The target is a bacterial protein, the inner membrane ABC transporter ATP-binding protein from Enterobacteriaceae.

Target sequence: MSQTPLIKSGLLKEIICKALPLPVDDKSLSEVLHQVGLGKLAARIHDHDRWGDILSSGEKQRIALARLILRRPKWIFLDETTSHLEEQEAIRLLRLVREKLPTSGVIMVTHQPGVWNLADDICDISTVL

Starting minibinder sequence: MKTDREIAAEALAFVLEVLRETESDSIEDYVRKLPDGEVIRVNLDADDGELVIHADYDSEDDVDVDVLARTRESAIAVIEAALEALR

Structure prediction before any mutation:
């Protein structure tokens, strides 16, 4: 709470779109928010609030994935970035990232026995690396 | 004449150095100038105990590397594994 980076207050759209390489219009932002399961926030992108205090850990993880889709990086490294989400939803979101960013290299590392199955389903790391 | 693989490895190596040499959990920007004049920029953003790391290799190809991890320690582990895979 005492450090500025841990408390994000202000306009929701600006917080999500911070440091993106290109401007994002409201329609595109709303669409990505719906896709990551934050449809309730899509109507609130112009609201000012203490979002760092309001958003759950799972909602913050979904926003991080939304930003990832909007940033379109060439290389993505994930370590349990869906740990606050149920397994089926985590699988859906990671498949969504793969679908939206088909040319990006994605490396996923987990510490759980289910890792092996997810690694086979996430991306062709050997082709990119 | 660097490949995307080589660029990613250099960016990750710098991110690893930043994570090992600093103790800050705040938002910080780090810059490394390479011998060939190119620049790697790292932005480290800690949020509620989770790390989001953006590394930009300043070239015409705009190669970006994103690392999403739960802790500084797990980010180091992910990056070490990635560098080993790139060898």

All structures and binding outcomes described here are computational predictions, not measurements.

The first mutant changes the binder's Ala8 to Trp, His54 to Tyr and Val67 to Phe, and the predicted result is reduced binding. Neither the starting design nor this mutant can be placed on the target with confidence, so there are no reliable contacts to explain the loss. The starting design remains the incumbent.

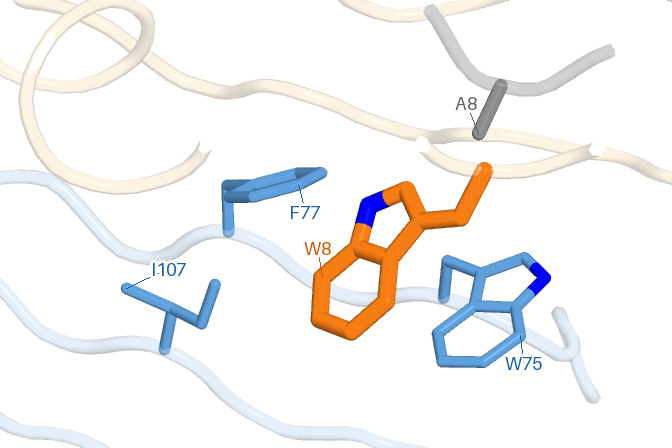
Binder Ala8 to Trp, shown with target Trp75, Phe77 and Ile107; the old side chain is gray, the new one orange and the target's residues blue. Only one of the repeated predictions is pictured each time, with dashes for its possible hydrogen bonds; some don't hold up in repeat predictions, and the text doesn't count them.

When Asp4 to Ser, Asp64 to Glu, Leu68 to Ile and Ser74 to Gly are modeled together, the complex is stabilized, and this mutant becomes the incumbent. A defined pose emerges in which the binder's fourth strand pairs with a target strand. Glu64 forms backbone hydrogen bonds with target Lys74 and Trp75, and Ile68 does so with target Phe77 and Asp79 while resting against target Leu68, Leu78 and Thr81. Ser4, in the first helix, hydrogen-bonds to target Trp75, whereas Gly74, in the second, only grazes target Asp79. Isoleucine's preference for strands may help, but no single substitution can be credited.

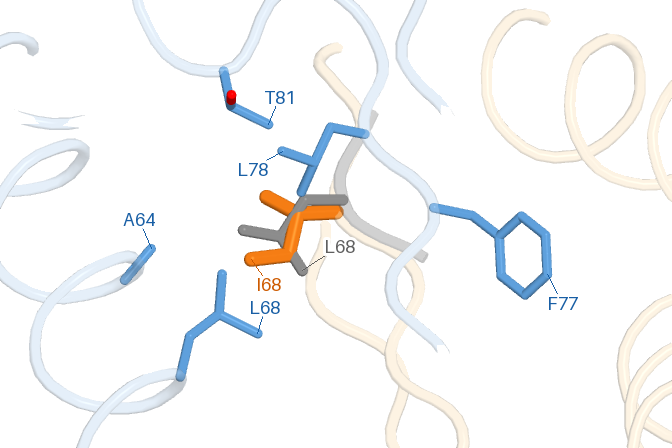
Binder Leu68 to Ile, shown with target Ala64, Leu68, Phe77, Leu78 and Thr81.

The model estimates that Ala85 to Ile greatly boosts binding. In the binder's second helix, the alanine has no lasting contact with the target, but the isoleucine reaches target Ile107, and neighboring binder Leu86 now meets target Phe77. The longer nonpolar side chain probably covers hydrophobic surface that a methyl group leaves exposed. Here the gain belongs to one substitution, which is carried forward.

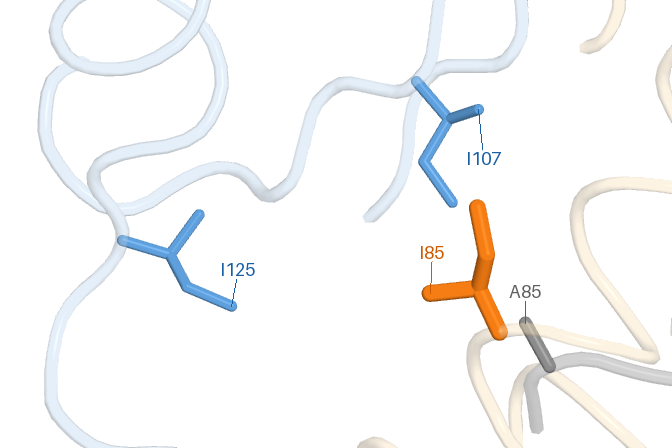
Binder Ala85 to Ile, shown with target Ile107 and Ile125.

If Glu50 is changed to Val and Val78 to Ile, binding is likely to be better. In the third strand, Val50 lies against target Lys60 and Gln61, where the glutamate made no stable contact. In the second helix, Ile78 keeps the valine's contacts with target Phe77, Asp79 and Val109 and extends to Leu78, Ile107 and Met108. Binder Glu28 and Asp47 also gain salt bridges to target Lys18 and Lys60, respectively. Fuller packing and charge pairing may both contribute, and both substitutions join the incumbent.

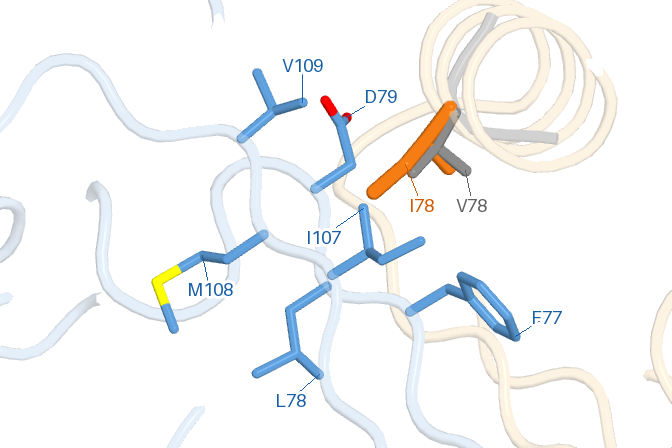
Binder Val78 to Ile, shown with target Phe77, Leu78, Asp79, Ile107, Met108 and Val109.

Given Val63 to Ala, Ile68 to Gln and Ile78 to Tyr, predicted binding drops sharply. Ala63, in the fourth strand, gains contacts with target Arg71, Pro73 and Lys74. Gln68 preserves the strand pairing but loses target Leu68, bringing a polar amide into largely nonpolar surroundings. Tyr78 hydrogen-bonds to the backbone of target Leu78 and Ile107 but loses Met108. The new polar contacts seem a poor exchange for aliphatic packing, and the incumbent stands.

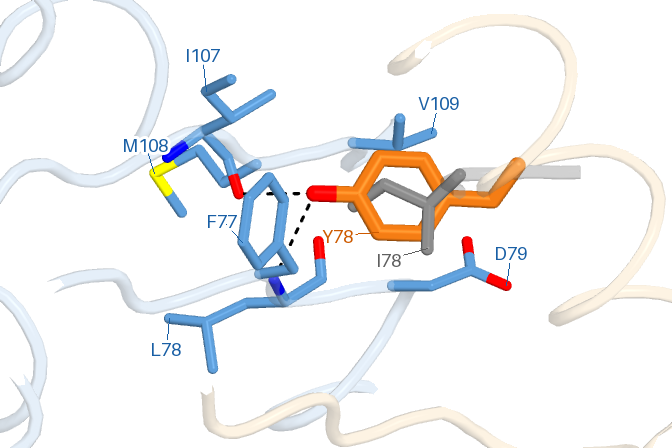
Binder Ile78 to Tyr, shown with target Phe77, Leu78, Asp79, Ile107, Met108 and Val109.

For Asp25 to Asn, Glu64 to Gln and Ile78 to Val, the prediction is essentially unchanged binding. Asn25, in a loop, picks up target Gln3, and Gln64 adds target Arg71 while keeping its backbone bonds. Val78 retains only target Asp79 and Val109. Either the other substitutions compensate or the isoleucine's extra reach matters little, and the incumbent is kept.

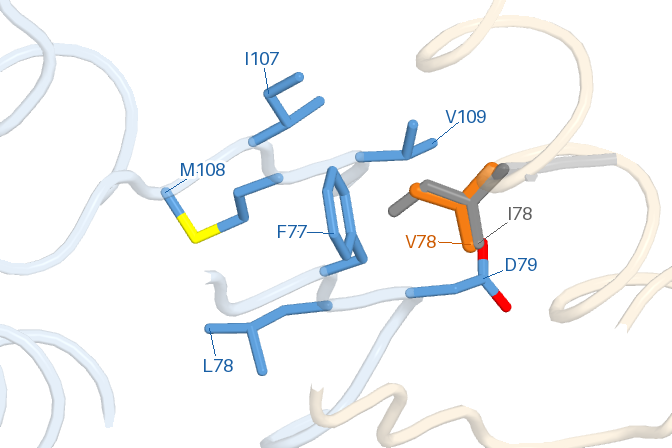
Binder Ile78 to Val, shown with target Phe77, Leu78, Asp79, Ile107, Met108 and Val109.

Modeling Asp47 to Asn with Glu80 to Val destabilizes the complex. Binder position 80 makes no persistent target contact in either form. In the second strand, however, the neutral Asn47 cannot keep the aspartate's salt bridge to target Lys60, and the bridge from binder Glu28 to target Lys18 also disappears. Lost charge pairing is the likeliest cause, and neither substitution is retained.

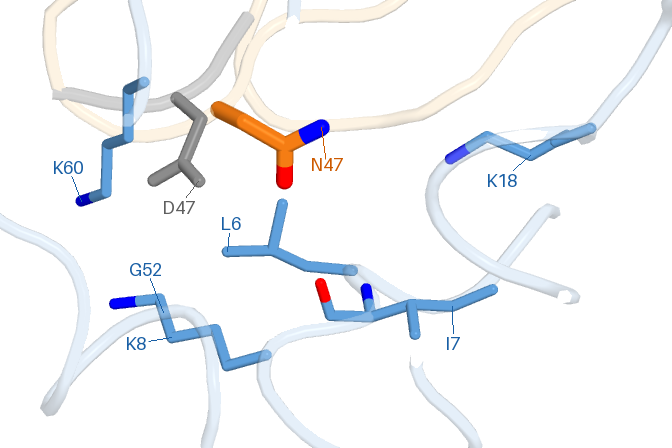
Binder Asp47 to Asn, shown with target Leu6, Ile7, Lys8, Lys18, Gly52 and Lys60.

By the model's estimate, Asp47 to Ser with Glu64 to Asp diminishes binding. Ser47 touches target Leu6 in place of Lys60, while Asp64 keeps the strand pairing and gains a salt bridge to target Arg71. That the new bridge does not rescue the mutant suggests again that the charge at binder position 47 matters. The incumbent is unchanged.

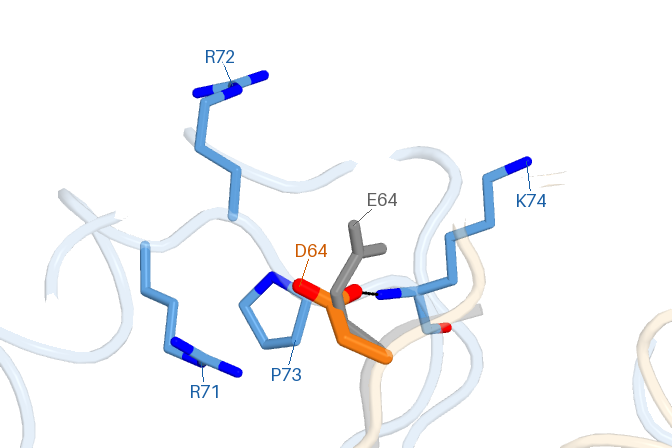
Binder Glu64 to Asp, shown with target Arg71, Arg72, Pro73 and Lys74.

If Asp47 to Ser, Val50 to Phe and Asp66 to Leu are combined, binding is likely to be much poorer. Ser47 has no sustained target contact, and Leu66, in the fourth strand, gives up the aspartate's salt bridge to target Arg71. Phe50 extends to target Thr81, but binder Ile68 loses target Leu68, and binder Arg70 loses its backbone bond to target Asp79. The ring may be prying at the end of the paired strands, although its effect cannot be separated from the lost charges. The mutant is set aside.

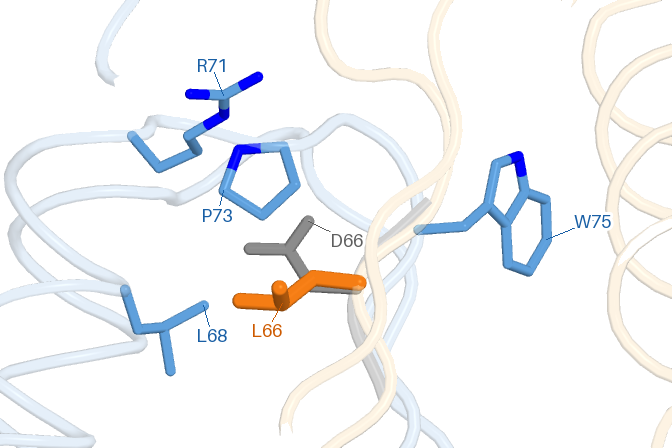
Binder Asp66 to Leu, shown with target Leu68, Arg71, Pro73 and Trp75.

With Asp66 to Leu alone, predicted binding falls. The leucine keeps the backbone bonds to target Trp75 and Phe77 and the packing against target Leu68 and Pro73. What it loses is target Arg71, so the salt bridge appears valuable, even though binder His54 now hydrogen-bonds to that arginine. The decline is smaller than in the preceding mutant, implying that the substitutions at 47 and 50 together add their own cost. Asp66 stays.

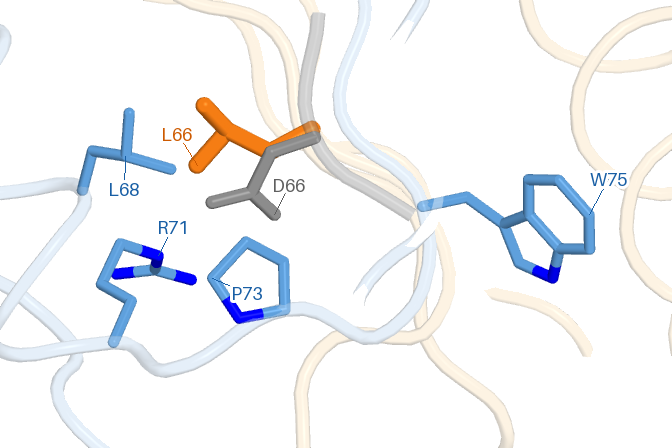
Binder Asp66 to Leu, shown with target Leu68, Arg71, Pro73 and Trp75.

The next mutant carries Val52 to Ile and Ala82 to Met, and the forecast is greatly reduced binding. Both side chains gain contacts: Ile52, in the third strand, settles against target Ala64 and Arg67, and Met82, in the second helix, adds target Ile107 to the alanine's contact with Phe77. Yet binder Ile78 loses target Leu78 and Ile107, and binder Leu86 loses target Trp75. The methionine may wedge the helix away from a surface that alanine fits closely. Neither substitution is kept.

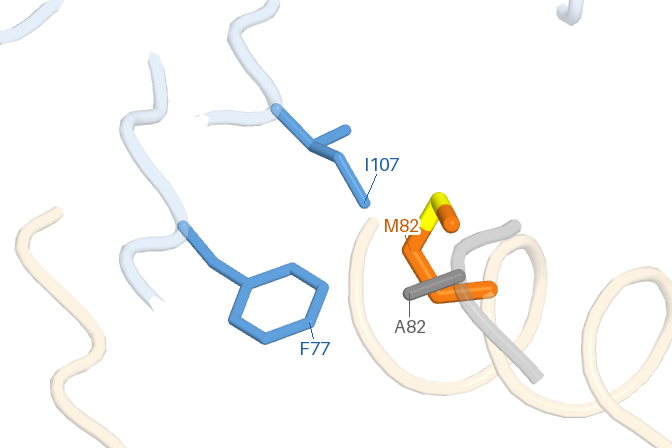
Binder Ala82 to Met, shown with target Phe77 and Ile107.

When Asp25 to Asn, Val52 to Glu and Ala77 to Arg are modeled, the complex becomes more stable, and all three enter the incumbent. Where valine only brushed target Ala64, Glu52 packs against it and forms a salt bridge with target Arg67. Arg77, in the second helix, pairs with target Asp79, whereas the alanine had no regular partner. Asn25 scarcely touches target Ser2 and was also present in a neutral mutant, so the complementary charges are the more plausible source of the gain.

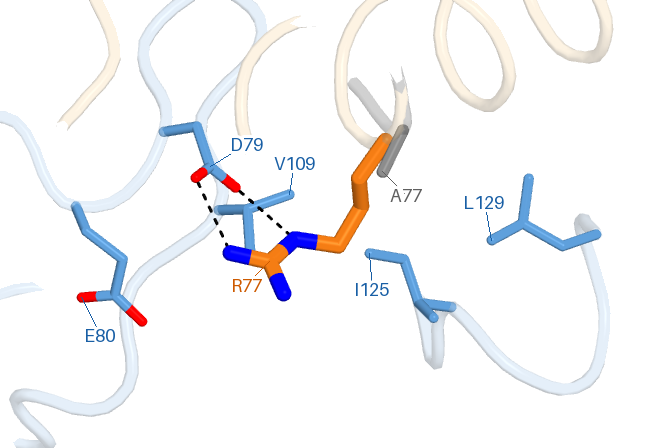
Binder Ala77 to Arg, shown with target Asp79, Glu80, Val109, Ile125 and Leu129.

The model suggests that Leu12 to Met, Ser24 to Leu and Arg77 to Asn weaken binding. Met12, in the first helix, meets target Phe77 as the leucine did, and loop residue 24 loses only a faint contact with target Ser2 and Gln3. Asn77 touches target Leu129 but forfeits the salt bridge to target Asp79, and binder Glu28 parts from target Lys18. These lost ion pairs probably account for the decline, and the incumbent holds.

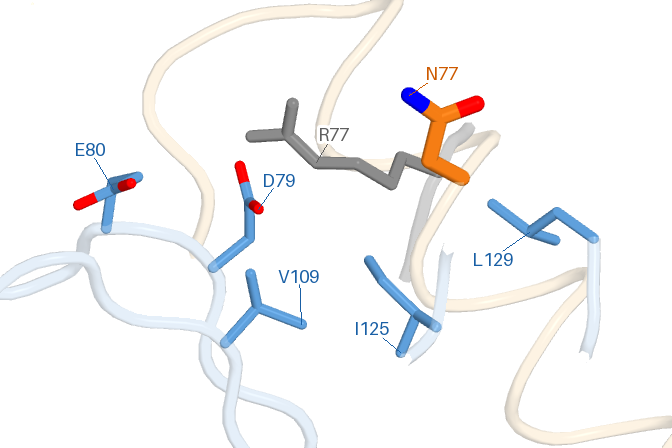
Binder Arg77 to Asn, shown with target Asp79, Glu80, Val109, Ile125 and Leu129.

Should Asp47 to Gly, Asp56 to Gln, Arg70 to Trp and Ala81 to Pro be made, binding is expected to be far poorer. Gly47 abandons salt bridges to target Lys8 and Lys60, and Gln56, in the third strand, abandons one to target Arg71. Trp70, in a loop, spreads across target Ser57, Gln61, Glu80, Ser83 and His84 but loses the backbone bond to Asp79. Pro81 contacts target Ile125, yet lacks the amide hydrogen a helix needs. Any of these liabilities could contribute, and the mutant is discarded.

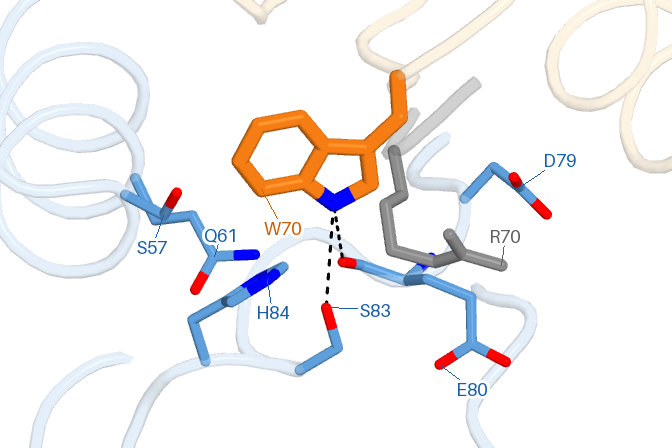
Binder Arg70 to Trp, shown with target Ser57, Gln61, Asp79, Glu80, Ser83 and His84.

Predicted binding, given Ala81 to Gln, stays about level. The alanine's glancing contact with target Ile125 is exchanged for an equally light one with target Val109, and binder Ile85 now reaches target Ile125. The position appears peripheral enough to accept a larger, helix-compatible residue without benefit, so the incumbent keeps its alanine.

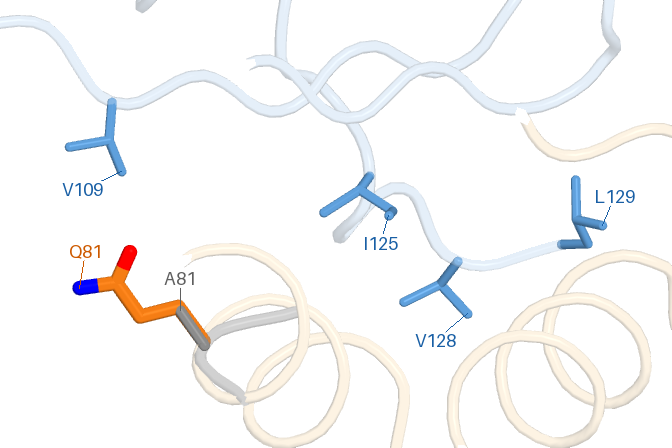
Binder Ala81 to Gln, shown with target Val109, Ile125, Val128 and Leu129.

For Asp48 to Asn, Val50 to Trp, Glu52 to Tyr and Val67 to Leu, the prediction is a large reduction in binding. Asn48, in a loop, moves onto target Lys60, Trp50 adds target Gln61, Glu80 and Thr81, and Leu67 meets target Phe77 just as the valine did. Tyr52 keeps its packing but cannot form the salt bridge to target Arg67. Binder Asp47 also loses its packing against target Lys60, and binder Glu28 its bridge to target Lys18. Added bulk may be disturbing the charge network, and the substitutions are not adopted.

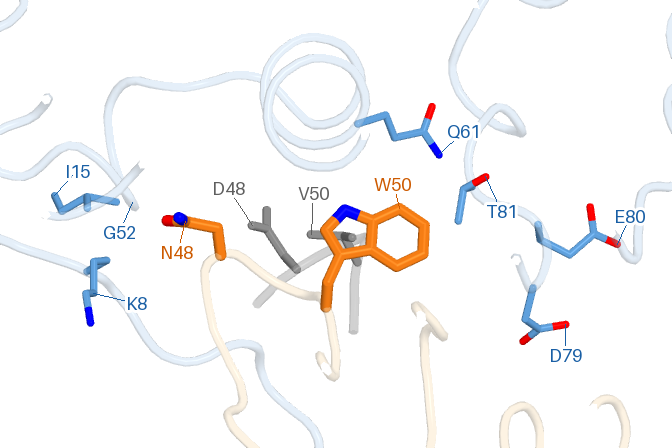
Binder Val50 to Trp and Asp48 to Asn, shown with target Lys8, Ile15, Gly52, Gln61, Asp79, Glu80 and Thr81.

The best design overall is the incumbent established by Asp25 to Asn, Val52 to Glu and Ala77 to Arg. It also carries Ser4, Val50, Glu64, Ile68, Gly74, Ile78 and Ile85 from earlier mutants. Its interface is confidently modeled, and it is predicted to bind far better than the starting design.

Final sequence: MKTSREIAAEALAFVLEVLRETESNSIEDYVRKLPDGEVIRVNLDADDGVLEIHADYDSEDDVEVDVIARTREGAIRIIEAALEILR

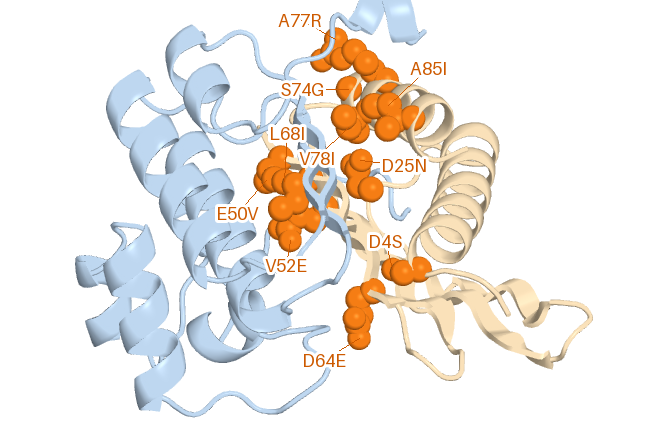
The whole final complex, with the target in pale blue, the binder in pale orange and the side chains that differ from the start as orange spheres.

Against this target, the predictions favor a binder whose residues 64 to 70 pair with the target backbone from Lys74 to Asp79, with a branched nonpolar side chain at binder position 68. Beside that strand, the target's Trp75, Phe77, Ile107 and Val109 are best covered by aliphatic residues: isoleucine at binder position 85, the clearest single gain, isoleucine or perhaps valine at 78, leucine at 12 and 86, and a small alanine at 82.

Around this core, the predictions favor complementary charge. Binder Asp47 pairs with target Lys8 and Lys60, Glu52 with target Arg67, Asp56 and Asp66 with target Arg71, and Arg77 with target Asp79, although only Asp66 is tested on its own. They disfavor neutralizing these residues and, on the evidence of combined substitutions, placing aromatics at binder positions 50 or 78, glutamine at 68, methionine at 82 or proline in the second helix. Extra contacts offer little predicted benefit when they come at the expense of strand pairing, close packing or existing salt bridges.